Recognition of a DUF732 domain by a nanobody

A helical leucine, flanked by polar and acidic side chains, marks the site examined here on the DUF732 domain-containing protein of Corynebacterium variabile. All structures and shifts in binding described below come from computation rather than experiment.

Target sequence: MDGVYADMLQDEGIDVTAGDIARASTAVCDAFDGGAGQGEALGIVEETTGATGWQATRILQAGVLSRCSQYVDSTY

Starting nanobody (VHH): QVQLVESGGSLVQPGGSLRLSCAASGRTDSILVMGWFRQAPGKEREFVAAINWGDGTINYADSAKGRFTLSRDNTKNTVYLQMNSLKPDDTAVYYCAAYAIDRSGGKRSLYRYWGQGTQVTVSS

Numbering runs sequentially along each chain, not by an antibody scheme. The binder's Val33, Tyr99 and Leu110 gather around that leucine, Leu65, while its CDR2 and framework meet the target loop from Cys68 to Asp73. Each trial changes the baseline, the best nanobody so far, and is compared with it.

1. N52R/L110E replaces CDR2's Asn52, hydrogen-bonded to the backbone of target Ser66, and CDR3's Leu110, which lies against target Met8 and Leu65. The modelled interaction gets much weaker, and the baseline stands. No reliable pose emerges; a charge in a hydrophobic patch or the loss of a short polar link could be responsible.

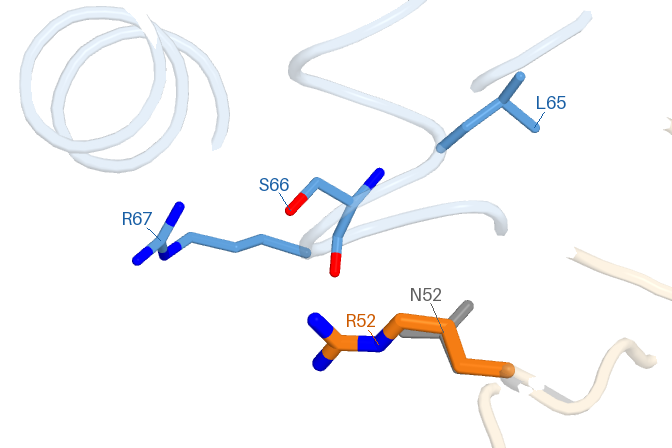
N52R laid onto the earlier pose near target Leu65, Ser66 and Arg67, with the old side chain gray, the new orange and target residues blue. Dashes in these pictures mark polar contacts in a single prediction; the text counts only contacts that most of the models share.

2. R108H changes a CDR3 arginine that contacts target Asp7 and forms a salt bridge with Asp11. The modelled interaction weakens, so arginine stays. Histidine keeps only a contact with Asp11, probably being too short and too seldom charged to serve this acidic patch as well.

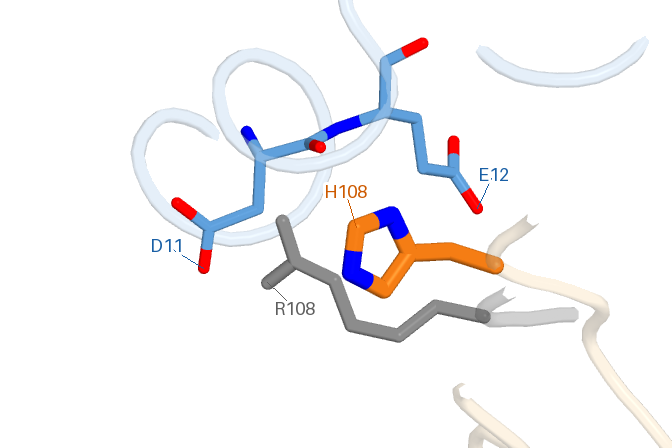
R108H near target Asp11 and Glu12, with the old binder laid onto the new pose.

3. L32Y/G54D alters CDR1's Leu32, nestled against target Met1, Val4 and Tyr5, and CDR2's Gly54, which grazes Met1. The result is a weaker modelled interaction, and neither change is kept. Tyr32 loses Tyr5 while Asp54 meets Met1. Although binder Ile101 picks up Tyr5, a bulky ring or an acid may suit this nonpolar surface poorly.

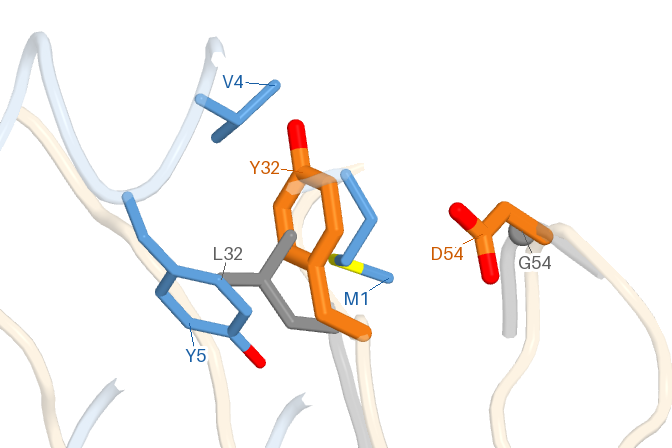
L32Y/G54D beside target Met1, Val4 and Tyr5.

4. R112E reverses the charge of a CDR3 residue that pairs with target Asp73 and leans on Tyr76. The modelled interaction gets stronger, and Glu112 enters the baseline. It keeps the Tyr76 contact and adds a hydrogen bond to it, while binder Leu110 reaches target Gln61. These gains apparently outweigh the salt bridge, a kind of bond often worth little when exposed to water.

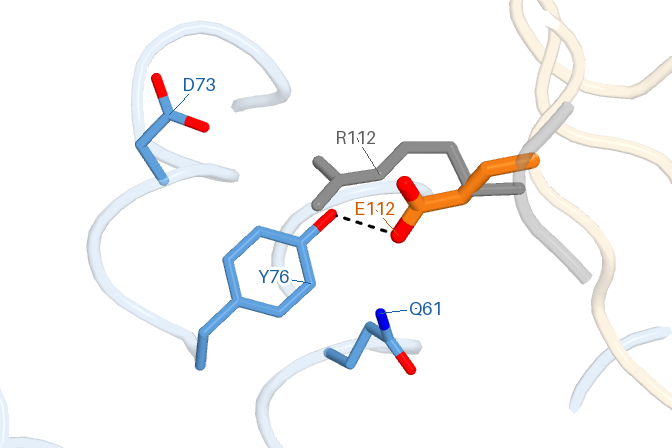
R112E with target Gln61, Asp73 and Tyr76.

5. Y99F/S104E changes two CDR3 residues: Tyr99, resting on target Leu65 and Val72, and Ser104, which has no steady partner. Together they strengthen the modelled interaction and are carried forward. Phe99 keeps the same neighbours, and Glu104 remains unengaged. Binder Phe47 gains a backbone hydrogen bond with target Asp73 and binder Ser109 engages target Glu12, though Arg108 loses some packing. Shedding a hydroxyl may suit the hydrophobic patch, but the two changes cannot be separated.

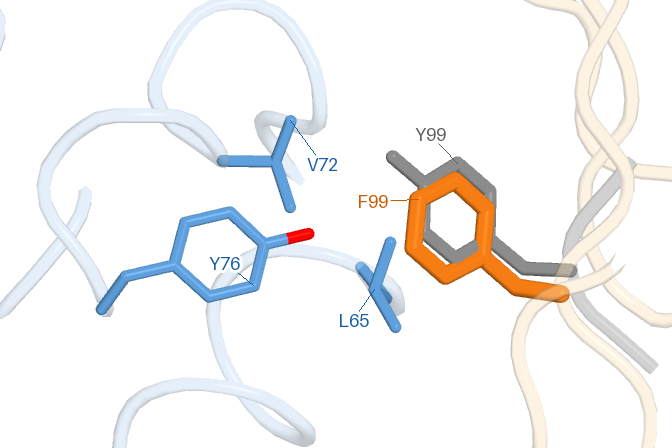
Y99F among target Leu65, Val72 and Tyr76.

6. A50L/R108Y enlarges CDR2's Ala50, which just brushes target Ser69, and replaces the arginine paired with target Asp11. The modelled interaction becomes far weaker, and both are discarded. Leu50 presses on target Ser69 and Val72, while Tyr108 trades the salt bridge for contact with target Met8. Crowding at position 50, the lost charge pair or both may explain it.

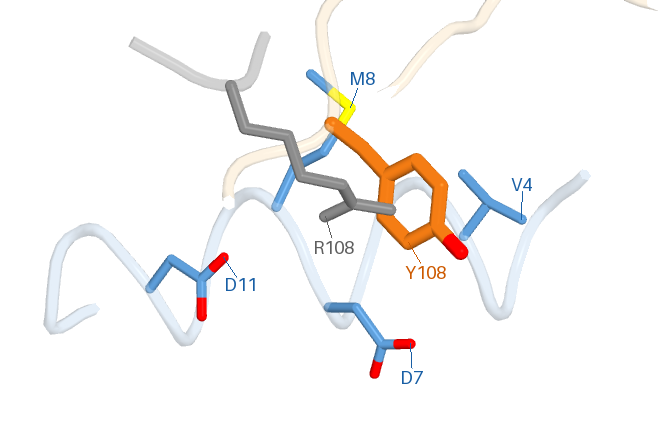
R108Y beside target Val4, Asp7, Met8 and Asp11.

7. L32Y now comes alone, replacing a leucine that in this baseline touches target Val4 and Tyr5. A much weaker modelled interaction follows, so Leu32 remains. The tyrosine leaves both partners and only skims target Ala62 and Leu65, and binder Phe99 loses target Val72. The ring seems to fit the leucine's place badly, disturbing contacts beyond its own.

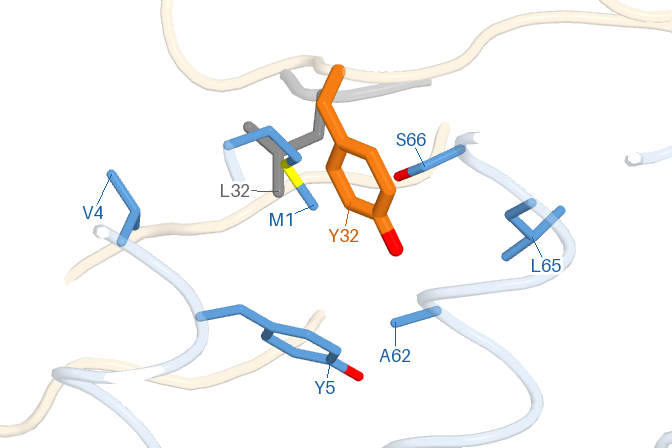
L32Y with target Met1, Val4, Tyr5, Ala62, Leu65 and Ser66.

8. R108Y/S109D replaces the salt-bridge partner of target Asp11 and the adjacent CDR3 serine, hydrogen-bonded to target Glu12 and Arg58. The modelled interaction is essentially unchanged, and the baseline is retained. Tyr108 lies on target Met8 and Asp11; Asp109 pairs with Arg58 but sits near the like-charged Glu12. Gains and losses plausibly cancel. Since Tyr108 is tolerated here, suspicion in trial 6 shifts toward Leu50.

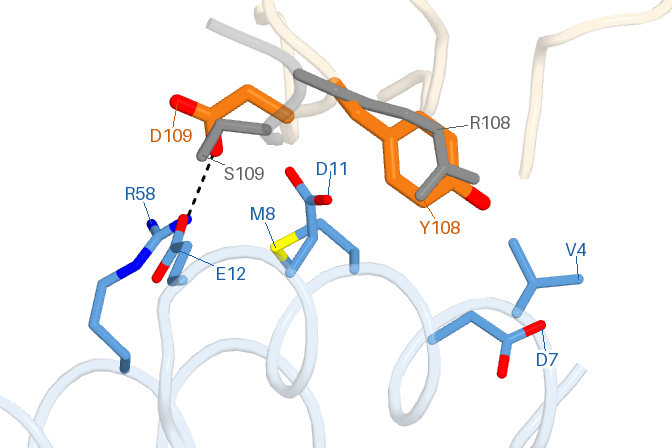
R108Y/S109D facing target Met8, Asp11, Glu12 and Arg58.

9. W53S/S109R removes a CDR2 tryptophan with no lasting target contact and the serine bonded to target Glu12 and Arg58. The modelled interaction strengthens, making this the baseline. Ser53 finds no partner and Arg109 hardly reaches target Met8, so their own contacts do not explain the gain. The benefit may be indirect: binder Asn59 bonds to the backbone of target Arg67, and binder Ile101 and Lys107 meet target Tyr5 and Asp11, respectively.

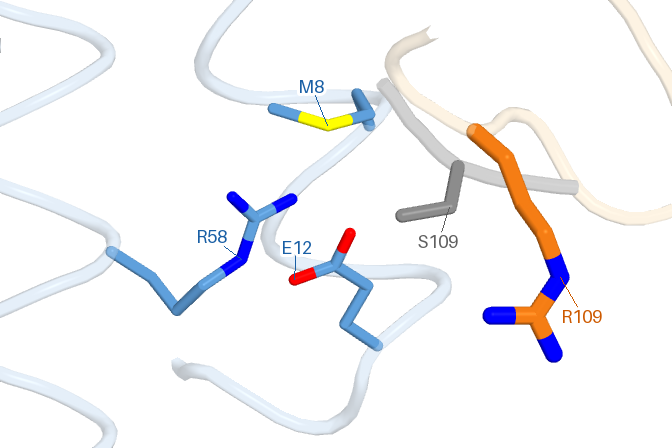
S109R near target Met8, Glu12 and Arg58.

10. L32P/L110K exchanges two leucines, Leu32 on target Met1 and Tyr5, and Leu110 on target Gln61 and Leu65. This weakens the modelled interaction greatly and is not adopted. The complex cannot be placed with confidence. Proline may distort CDR1, and lysine would bring a charge against Leu65.

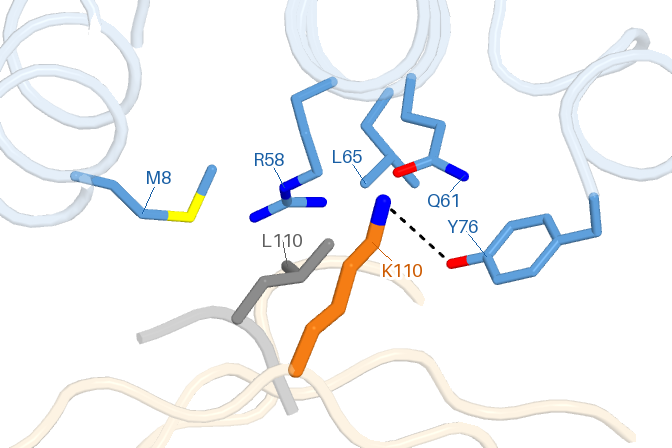
L110K with target Met8, Arg58, Gln61, Leu65 and Tyr76.

11. L32I/L110W puts other hydrophobic residues at those same two contacts. The modelled interaction is far weaker, and both leucines stay. There is no dependable pose to inspect, but tryptophan may be too large for the space beside target Leu65, or isoleucine's branching may be awkward in CDR1.

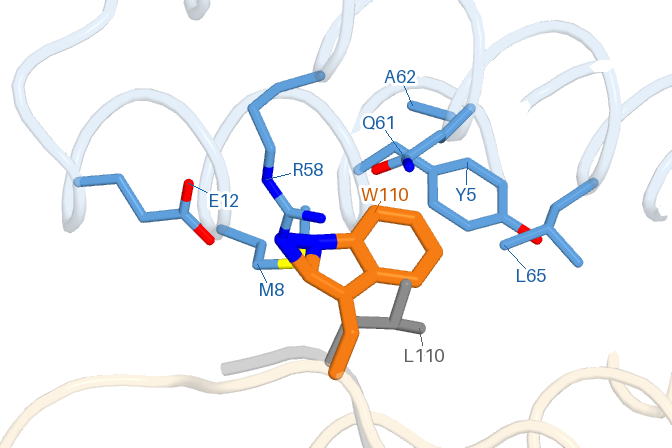
L110W amid target Met8, Arg58, Gln61, Ala62 and Leu65.

12. N59Y/E112R replaces CDR2's Asn59, hydrogen-bonded to target Ser69 and the Arg67 backbone, and reverts the glutamate bonded to target Tyr76. The modelled interaction weakens sharply, leaving the baseline in place. Tyr59 spreads over target Arg67 through Gln70, and Arg112 touches Tyr76 without recovering its old salt bridge. Both positions lose their hydrogen bonds, for which packing alone appears a poor substitute.

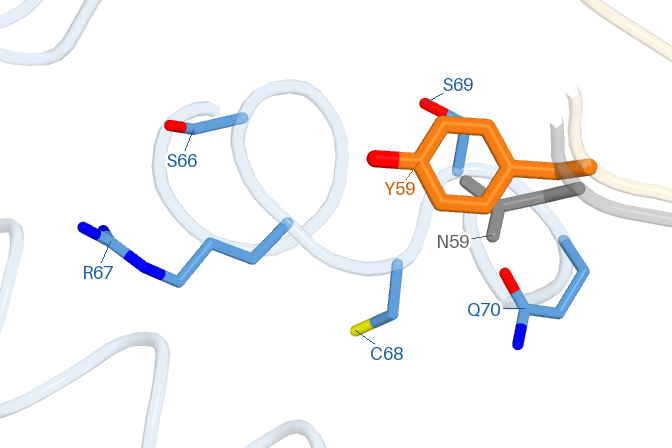
N59Y along target Ser66, Arg67, Cys68, Ser69 and Gln70.

13. L32I/T57I changes the leucine on target Met1 and Tyr5, along with a CDR2 threonine lacking any steady contact. The modelled interaction holds about level, and the pair is not taken up. Ile32 keeps Tyr5 but not Met1, and Ile57 remains unengaged. An aliphatic residue of similar size thus seems acceptable at 32, which points toward Trp110 as the main problem in trial 11.

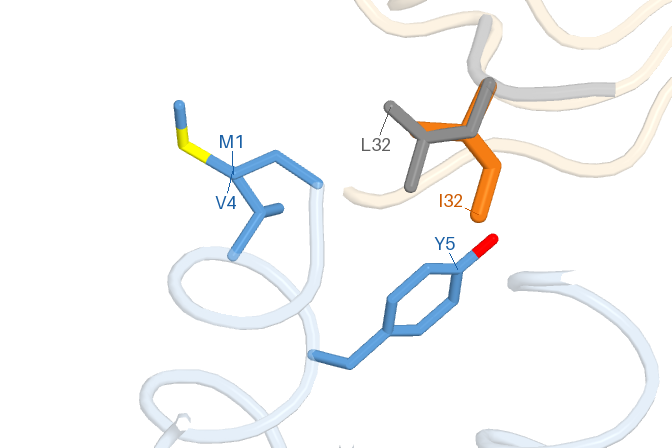
L32I beside target Met1, Val4 and Tyr5.

14. A50I/F99Y enlarges the alanine next to target Ser69 and restores the hydroxyl on the ring contacting target Leu65 and Val72. The modelled interaction gets much weaker, and neither survives. Tyr99 keeps those partners. Ile50 meets target Ser69 and Gln70, while binder Asn59 exchanges its bonds to Arg67 and Ser69 for bonding to Gln70. Bulk at 50 probably disrupts this network, although the hydroxyl may also cost something.

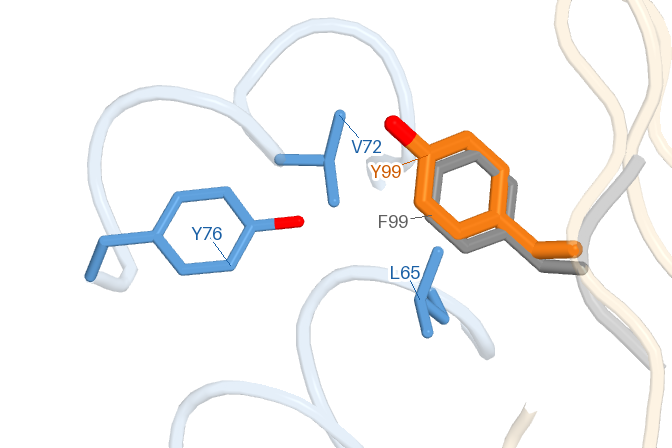
F99Y among target Leu65, Val72 and Tyr76.

15. L32S/F99M substitutes serine for the leucine on target Met1 and Tyr5, and methionine for the ring on target Leu65 and Val72. With a far weaker modelled interaction, the variant is dropped. No trustworthy pose is found. A small polar residue and a flexible chain may loosen two hydrophobic anchors at once.

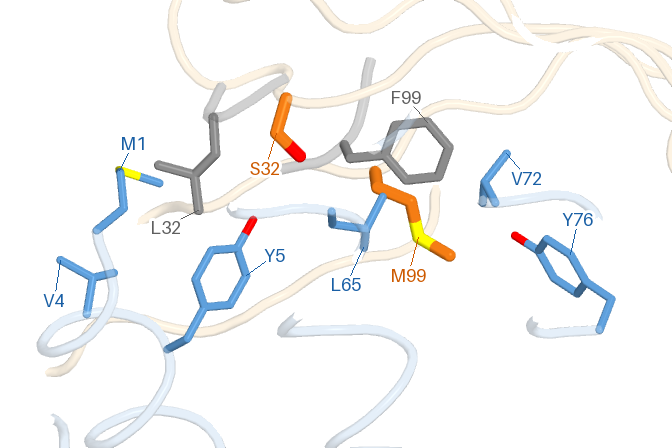
L32S/F99M with target Met1, Val4, Tyr5, Leu65, Val72 and Tyr76.

16. N59R/R109K changes the asparagine bonded to target Arg67 and Ser69, and the arginine at the edge of target Met8. The modelled interaction ends up much weaker, so the baseline holds. The pose is too uncertain to supply contacts. Arg59 is the likelier cause, since it replaces a compact bonding group whereas Lys109 preserves a peripheral charge, but neither is tested alone.

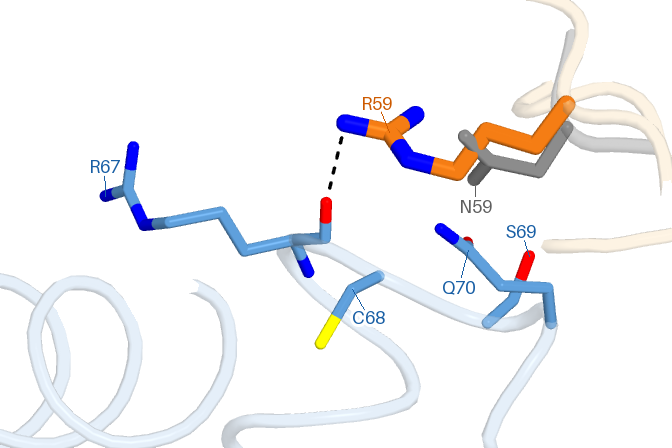
N59R near target Arg67, Cys68, Ser69 and Gln70.

The best design overall comes from trial 9 and carries W53S/Y99F/S104E/S109R/R112E. Its modelled interaction is much stronger than the starting nanobody's, and its interface is predicted with confidence.

Final sequence: QVQLVESGGSLVQPGGSLRLSCAASGRTDSILVMGWFRQAPGKEREFVAAINSGDGTINYADSAKGRFTLSRDNTKNTVYLQMNSLKPDDTAVYYCAAFAIDREGGKRRLYEYWGQGTQVTVSS

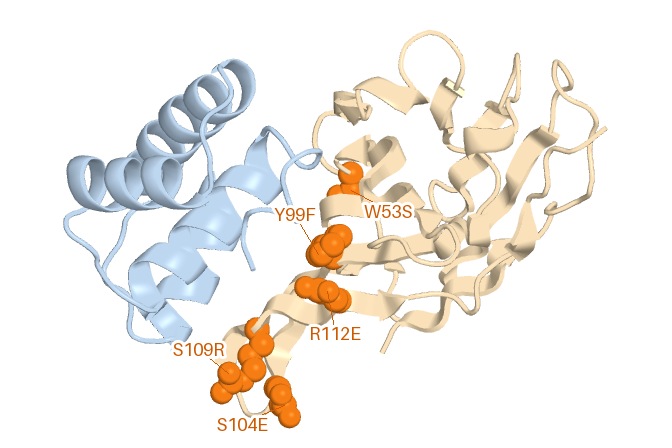
The whole final complex, with the target pale blue, the binder pale orange and side chains that differ from the start as orange spheres.

The predictions favor a binder with closely fitted hydrophobic residues on two patches. Val33, Phe99 and Leu110 surround target Leu65, while Leu32 and Ile101 cover target Met1, Val4, Tyr5 and Met8 between them. Position 32 appears to want a medium aliphatic side chain, and 110 a leucine. Framework Phe37 and Phe47 extend the packing onto the target loop.

Around these patches, the favored polar residues are Asn52 for the target's Ser66 backbone, Asn59 for its Arg67 backbone and Ser69, Glu112 for its Tyr76, and Arg108 for its acidic Asp7 and Asp11. The predictions argue directly against tyrosine at 32 and histidine at 108. On the less certain evidence of paired changes, they also discourage proline or serine at 32, charge or a large ring at 110, and added bulk at 50 or 59.